Q: A single tryptophan sits among the phenylalanines of this site on an Acetobacteraceae histidine kinase, the target for an 82-residue minibinder.

The target is: MTDTAASDFSAESIRNLLGRKRQEKEEERRLYEAKMKAERDKLRAAFMEREVQPEAIERVAAVVWKAIEAGDKEALLFRFPSDWLPDQGRSITNHESNWHAHLDGFAKRAYDYYERELEPRGFQLRVQILDWPGGMPGDVGFFIQWKHSEEL

The binder starts as: SPEEKERRRSELIRLLRLLATFVLWYNGDDEFILSRLSFAVENFLENPGEIEEVIEEIPNPELRARFQKLYQQALEEYRRSQ

Computed backbone of the complex, before any changes:
């Protein structure tokens, strides 16, 4: 301990310093959380806006081929936070047969694409909650499957 | 705190996975990708290998290379700002 601040050395001045440090940490945390929310909101806006691209079949093929090379029998197409859905993913969590009726944004458009372009080609679609942060549903994953029915 | 750092790490990895997924399906523009990568670099300094792992998950080689290029750009810009 240096002697350069002896006149400021007191229990009260230490408590004030610690109080200021606590406030600074809390403000930094609030700022980080606001920035993180802003970043997520930009991705959510893209999710709500974006259409399935004309190249989608080529993108699906690339995803499938990579999974085959890894020895997998299904592949994750995309994931998104469950709270971006109107029902917050409840129908998926509860395994309701009408879960696709609660889709929104890109997930709805991707499901429609699957029905139109992938299902007739023999693919299956599986939906699942991927994680449970704090015991609450996290991200939803859409998986494409190419297993023969005898192998299911 | 170590717990807060781990929480932020997990949140950033989730964000990057969403970004990688979206670019795979949308061909998002470079500015959009760079902005999200710059945010991740600024907030995820101690574990750059984990950002690289998310980039490696991108199946399409051209998209993966594009992400890697923009990630290197984000790193360079961050280093200059220090």
């Amino acid at each position: 301990m240096t002697d350069t601040a002896a006149s400021d050395f007191s229990a009260e001045s230490i408590r004030n310093l610690l109080g200021r440090k606590r406030q600074e940490k809390e403000e930094e945390r609030r700022l980080y959380e606001a920035k993180m929310k802003a970043e997520r909101d930009k991705l959510r806006a893209a999710f709500m806006e974006r259409e399935v691209q004309p190249e989608a079949i080529e993108r699906v093929a690339a995803v499938v081929w990579k999974a085959i090379e890894a020895g997998d029998k299904e592949a994750l197409l995309f994931r998104f936070p469950s709270d971006w859905l109107p029902d917050q993913g409840r129908s998926i969590t509860n395994h309701e047969s009408n879960w696709h009726a609660h889709l929104d944004g890109f997930a709805k458009r991707a499901y429609d694409y699957y029905e139109r372009e992938l299902e007739p080609r023999g693919f299956q679609l599986r939906v699942q909650i991927l994680d449970w942060p704090g015991g609450m549903p996290g991200d939803v994953g859409f998986f494409i499957q190419w297993k023969h029915s005898e192998e299911l | 705190s170590p717990e807060e750092k781990e929480r932020r790490r997990s949140e950033l990895i989730r964000l990057l996975r969403l970004l990688a997924t979206f670019v795979l399906w949308y061909n998002g523009d470079d500015e959009f990708i760079l902005s999200r990568l710059s945010f991740a670099v600024e907030n995820f300094l101690e574990n750059p290998g984990e950002i690289e792992e998310v980039i490696e998950e991108i199946p399409n080689p051209e998209l993966r290379a594009r992400f890697q290029k923009l990630y290197q750009q984000a790193l360079e810009e961050y280093r200059r700002s220090q």

How are changes judged?

A: Structures and outcomes alike are computed, with each effect taken from a model's rating of the interface and none confirmed by experiment. Each mutant is compared with the working design, the best so far. Changes are always in the binder, and the residues they touch are the target's.

Q: What about leucine 24 to arginine and asparagine 43 to lysine? Leu24 grazes Arg59, Val63 and Leu77, while Asn43 rests on Tyr32.

A: The mutant is inferior by the score. Arg24 hydrogen-bonds to the target's backbone at Leu76 and Leu77, but Lys43 finds no lasting partner. Either change could be responsible.

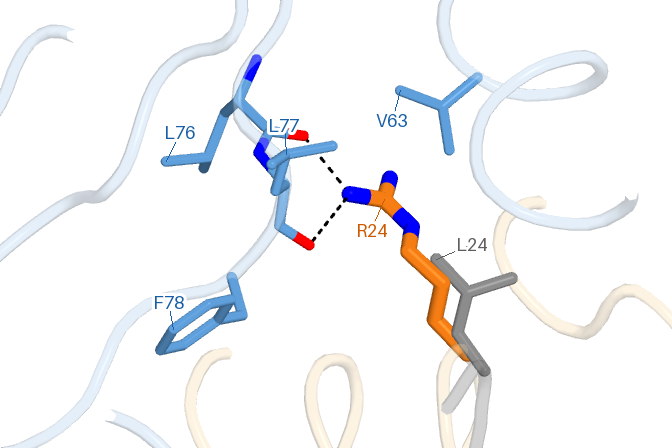
Leucine 24 to arginine near Val63, Leu76 and Leu77, with the old side chain gray, the new one orange and target residues blue. The close-ups each come from a single predicted structure, whose polar contacts are dashed; the description keeps to bonds found in a majority of the models.

Q: And threonine 21 to serine with asparagine 43 to phenylalanine? Thr21 lies against Phe78, and Asn43 against Tyr32.

A: This pair is predicted to strengthen binding, and both changes enter the working design. Ser21 keeps Phe78 and hydrogen-bonds to the backbone of Arg79, perhaps because a smaller side chain approaches the strand more easily. Phe43 has no stable contact.

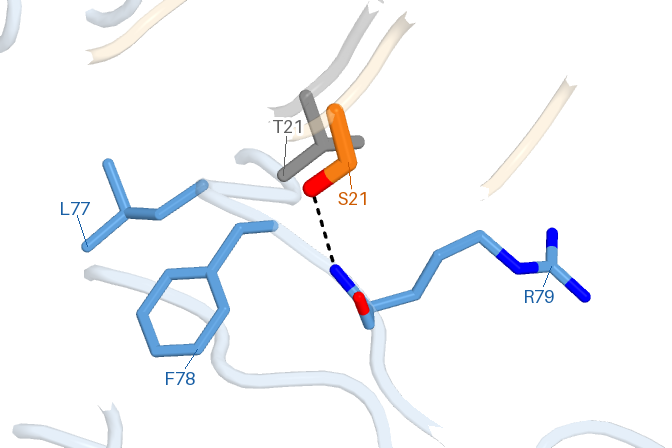
Threonine 21 to serine beside Leu77, Phe78 and Arg79.

Q: Leu12 touches Met36, and Phe32 covers Lys42, Leu43 and Ala46. What of leucine 12 to phenylalanine with phenylalanine 32 to tyrosine?

A: The mutant underperforms badly in silico. Phe12 retains Met36, but the binder's Tyr32 only brushes Lys42. Its hydroxyl may suit this largely nonpolar patch poorly.

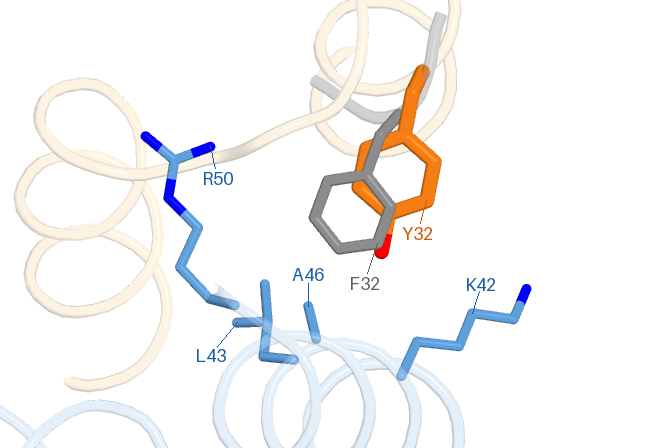
Phenylalanine 32 to tyrosine near Lys42, Leu43 and Ala46.

Q: Suppose phenylalanine 32 to leucine comes with glutamate 4 to asparagine, where Glu4 lies near the like-charged Glu28?

A: Much weaker binding is predicted. Asn4 meets Arg29, while Leu32 holds only Leu43. Both replacements for Phe32 shrink its footprint, suggesting that a plain aromatic ring fits best, though neither comes alone.

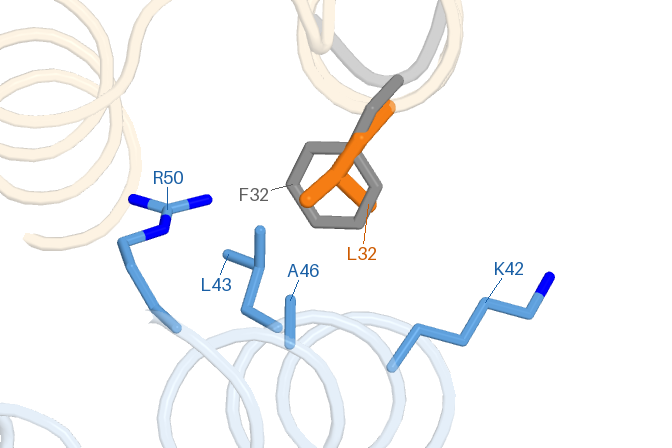
Phenylalanine 32 to leucine near Lys42, Leu43 and Ala46.

Q: How about glutamate 11 to histidine and arginine 36 to glutamine? Glu11 touches Met36, and Arg36 forms a salt bridge with Glu39, close to Lys42.

A: By the score, this is far inferior. His11 still touches Met36, and Gln36 offers Glu39 only a neutral hydrogen bond. Losing the charge pair plausibly costs more than easing the repulsion from Lys42 returns.

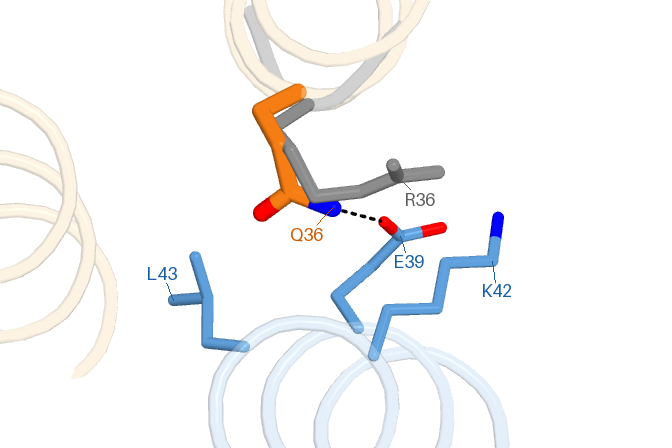
Arginine 36 to glutamine beside Glu39, Lys42 and Leu43.

Q: Arg17 lies against the like-charged Arg79, and Tyr26 against Arg50 and Gln53. What follows from arginine 17 to glutamine with tyrosine 26 to glycine?

A: The mutant outperforms the working design in silico and replaces it. Both new residues barely reach those partners, while the binder's Arg14 gains a salt bridge to Asp131. Less repulsion or a more flexible loop could explain the gain.

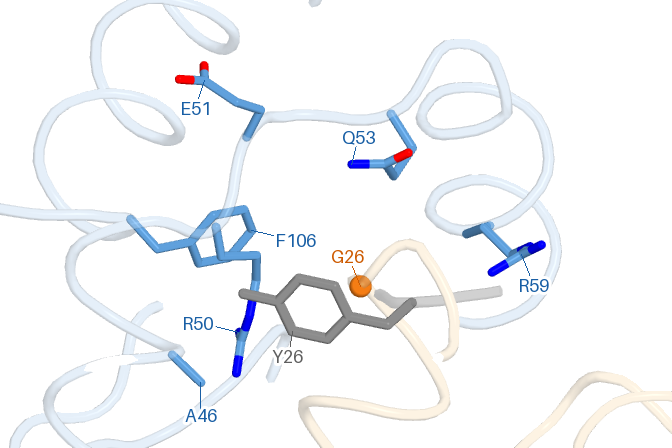
Tyrosine 26 to glycine near Arg50 and Gln53.

Q: What about arginine 14 to phenylalanine and asparagine 27 to glutamine? Arg14 pairs with Asp131 and Asp139 near Arg79, and Asn27 skims Gln53.

A: Together they are predicted to weaken binding sharply. Phe14 settles against Arg40, Pro81 and Asp139, and Gln27 against Arg50. That packing probably cannot replace two salt bridges.

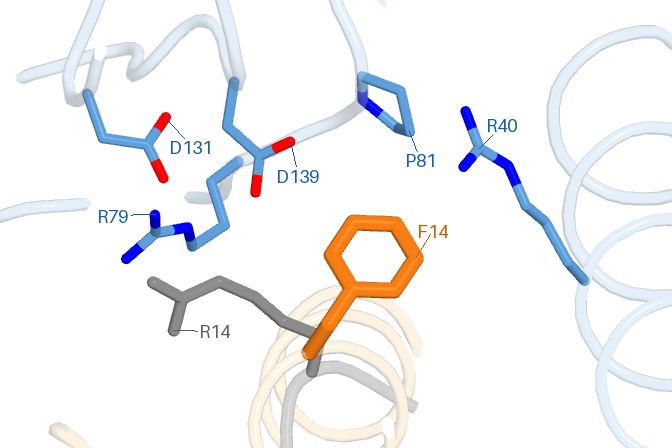
Arginine 14 to phenylalanine among Arg40, Pro81, Asp131 and Asp139.

Q: And glutamate 11 to phenylalanine with asparagine 27 to isoleucine? Glu11 now only grazes Tyr32, Met36 and Arg40, as Asn27 does Gln53.

A: This mutant is predicted to bind more tightly and becomes the working design. Phe11 lies on Met36 and Arg40, while Ile27 nestles among Ala46, Phe47, Arg50 and Phe106. Each likely buries nonpolar surface that a polar residue left underused, though their shares cannot be separated.

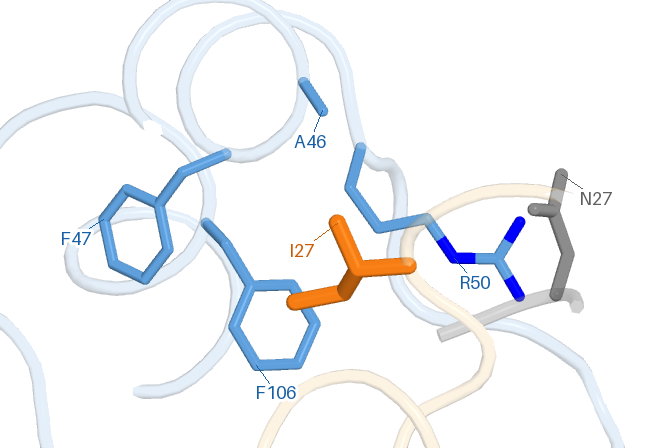
Asparagine 27 to isoleucine among Ala46, Phe47, Arg50 and Phe106, with the old binder laid onto the new pose.

Q: Phe22 contacts Leu43, Phe47 and the site's tryptophan, Trp84, while Ile58 hardly reaches Lys66. What of phenylalanine 22 to leucine with isoleucine 58 to glutamate?

A: The result is far inferior by the score, and the working design stands. Leu22 trades Trp84 for Phe106, and Glu58 pairs with Arg59. Leucine may underfill the aromatic pocket, but the new glutamate could also be costly.

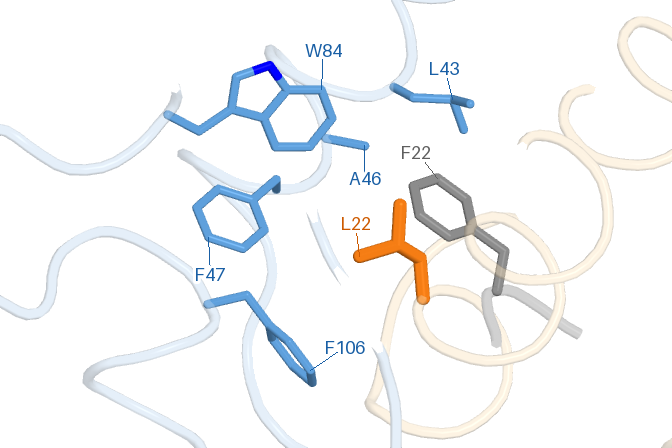
Phenylalanine 22 to leucine among Leu43, Phe47, Trp84 and Phe106.

Q: How do glutamate 4 to aspartate and phenylalanine 39 to histidine fare? Glu4 rests on Arg29, and Phe39 spans Tyr32, Lys35, Met36 and Glu39.

A: They are predicted to weaken binding. Asp4 barely reaches Arg29. His39 hydrogen-bonds to Lys35 and Glu39 but gives up Tyr32 and Met36, so lost hydrophobic contact may outweigh the polar gains.

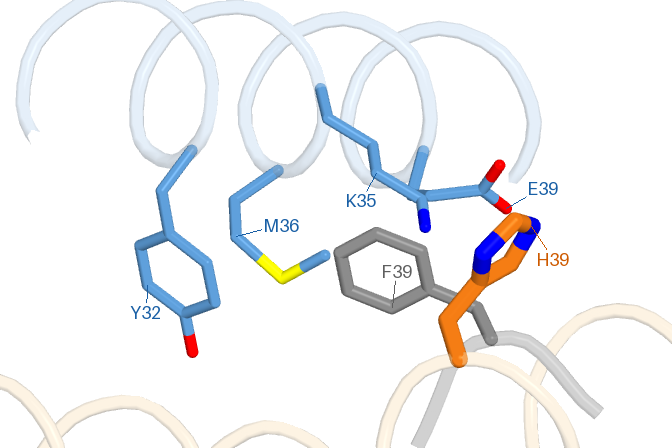
Phenylalanine 39 to histidine near Tyr32, Lys35, Met36 and Glu39.

Q: What if glutamate 4 to aspartate accompanies arginine 7 to glutamate? Glu4 touches Arg29, and Arg7 pairs with Glu33 near that same arginine.

A: The score is essentially unchanged, so neither is kept. Asp4 forms a salt bridge with Arg29, while Glu7 faces the like-charged Glu33. The effects may cancel, or these charges may matter little.

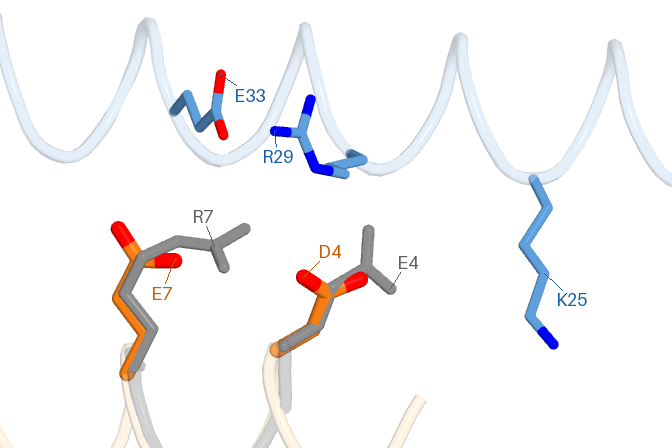
Glutamate 4 to aspartate and arginine 7 to glutamate near Arg29 and Glu33.

Q: And tryptophan 25 to valine with proline 59 to methionine? Trp25 sits among Ala56, Arg59, Val60, Leu77, Phe78 and Phe106, hydrogen-bonding to Leu77's backbone. Pro59 touches Ala62, Val63 and Lys66.

A: The mutant is predicted to bind more weakly. Val25 keeps only Phe78 and Phe106, and Met59 only Lys66. Valine can neither fill that pocket nor donate a side-chain hydrogen bond, which probably contributes.

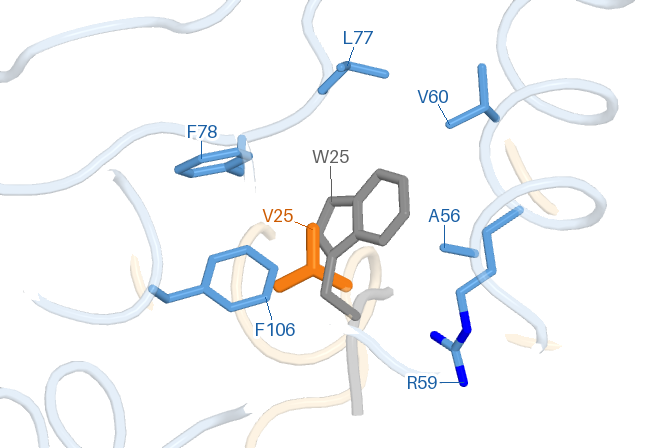
Tryptophan 25 to valine among Ala56, Arg59, Val60, Leu77, Phe78 and Phe106.

Q: Ser21 engages Phe78 and Arg79's backbone, and Phe39 covers its patch around Met36. What about serine 21 to leucine with phenylalanine 39 to glutamate?

A: This underperforms in silico. Leu21 touches both partners but lacks the hydrogen bond. The binder's Glu39 pairs with Lys35, yet loses Tyr32 and Met36 and crowds the target's own Glu39. Both changes plausibly hurt.

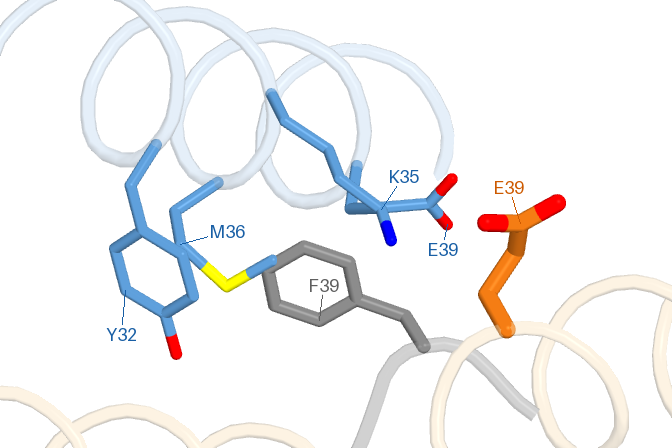
Phenylalanine 39 to glutamate near Tyr32, Lys35, Met36 and Glu39.

Q: What of phenylalanine 39 to aspartate, on that same patch, with isoleucine 58 to glutamate, where Ile58 skims Lys66?

A: The pair is predicted to weaken binding greatly. Asp39 reaches Lys42 but abandons the ring's packing and sits near the target's Glu39, an apparently poor trade. Glu58 has no lasting partner.

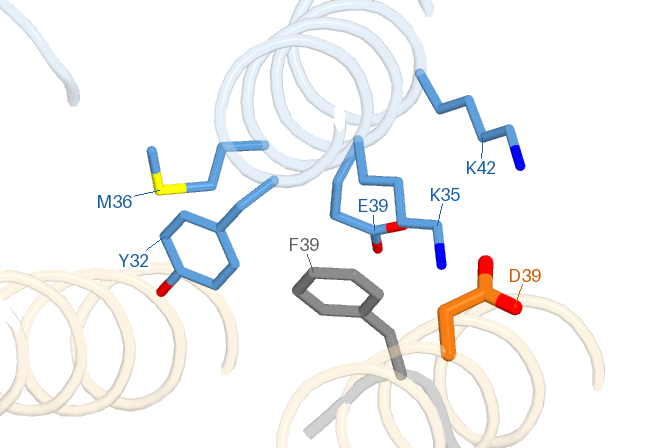
Phenylalanine 39 to aspartate near Met36, Glu39 and Lys42.

Q: And phenylalanine 39 to tyrosine, again at the Met36 patch, with leucine 63 to phenylalanine, where Leu63 leans on Arg59?

A: In silico, it underperforms by a wide margin. Tyr39 keeps the same partners, so its contacts do not explain the drop. Phe63 loses Arg59, and its bulk might disturb the binder's fold.

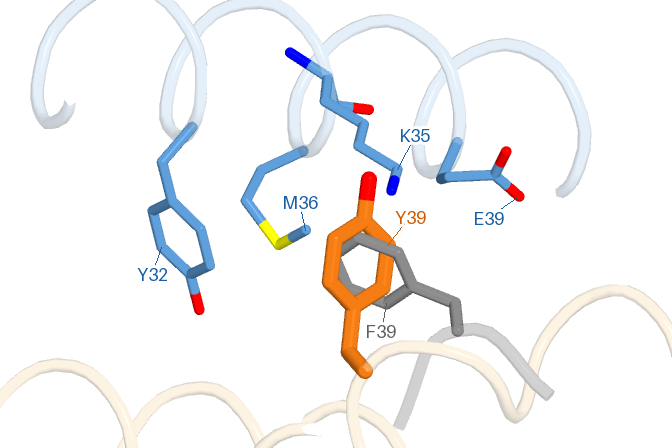
Phenylalanine 39 to tyrosine against Tyr32, Lys35, Met36 and Glu39.

Q: Arg14 bridges Asp131 and Asp139, and Leu24 lies on Arg59 and Val63. How does arginine 14 to phenylalanine do with leucine 24 to serine?

A: It is inferior by the score. Phe14 touches only Pro81, and Ser24 keeps just a backbone hydrogen bond to Arg59. Both mutants carrying Phe14 lose ground, suggesting that the aspartates favor a positive partner.

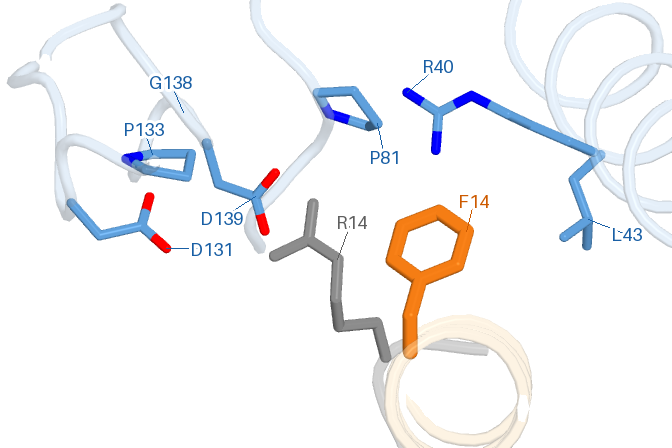
Arginine 14 to phenylalanine near Pro81, Asp131 and Asp139.

Q: What about glutamine 17 to glutamate and isoleucine 58 to phenylalanine? Gln17 now hydrogen-bonds to Arg79, and Ile58 grazes Lys66.

A: The mutant is predicted to bind far more weakly, even though Glu17 forms a salt bridge with Arg79. Phe58 makes no stable contact. Every mutant replacing Ile58 falls steeply, so it may support the binder's own structure, though it never changes alone.

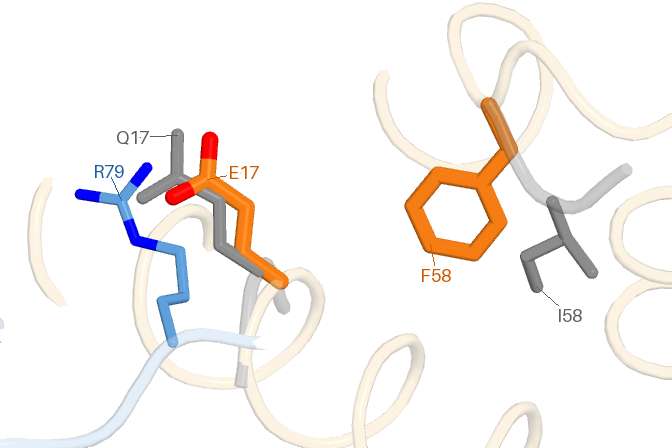
Glutamine 17 to glutamate and isoleucine 58 to phenylalanine, with the target's Arg79.

Q: Which design is best overall?

A: The working design carrying Phe11, Gln17, Ser21, Gly26, Ile27 and Phe43 is far superior to the start by the score, and its modelled interface is confident.

Its sequence is: SPEEKERRRSFLIRLLQLLASFVLWGIGDDEFILSRLSFAVEFFLENPGEIEEVIEEIPNPELRARFQKLYQQALEEYRRSQ

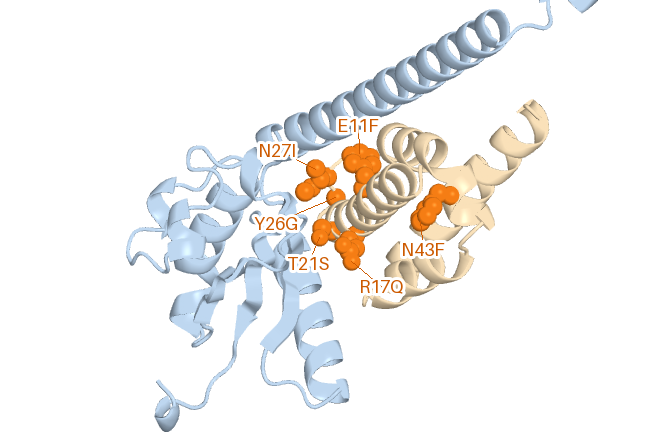
The whole final complex, with the target pale blue, the binder pale orange and side chains that differ from the start as orange spheres.

Q: What does this target want from a binder?

A: The predictions favor a broad hydrophobic face. The binder's Trp25 fills the pocket by Leu77 and Phe78, Leu18 and Phe22 meet Leu43 and Trp84, and Ile27 reaches Phe47 and Phe106. Phenylalanines at binder positions 11, 32 and 39 cover the target helix from Tyr32 to Ala46.

Polar groups are favored at specific spots: Arg14 facing the target's Asp131 and Asp139, Arg36 facing its Glu39, and a small Ser21 and neutral Gln17 beside its Arg79.

Because the changes come in pairs, individual roles remain inferences. Still, the predictions argue against shrinking the aromatic anchors, making them polar, removing those arginines, or replacing the binder's Ile58 or Leu63. A new salt bridge alone is no assurance of tighter predicted binding.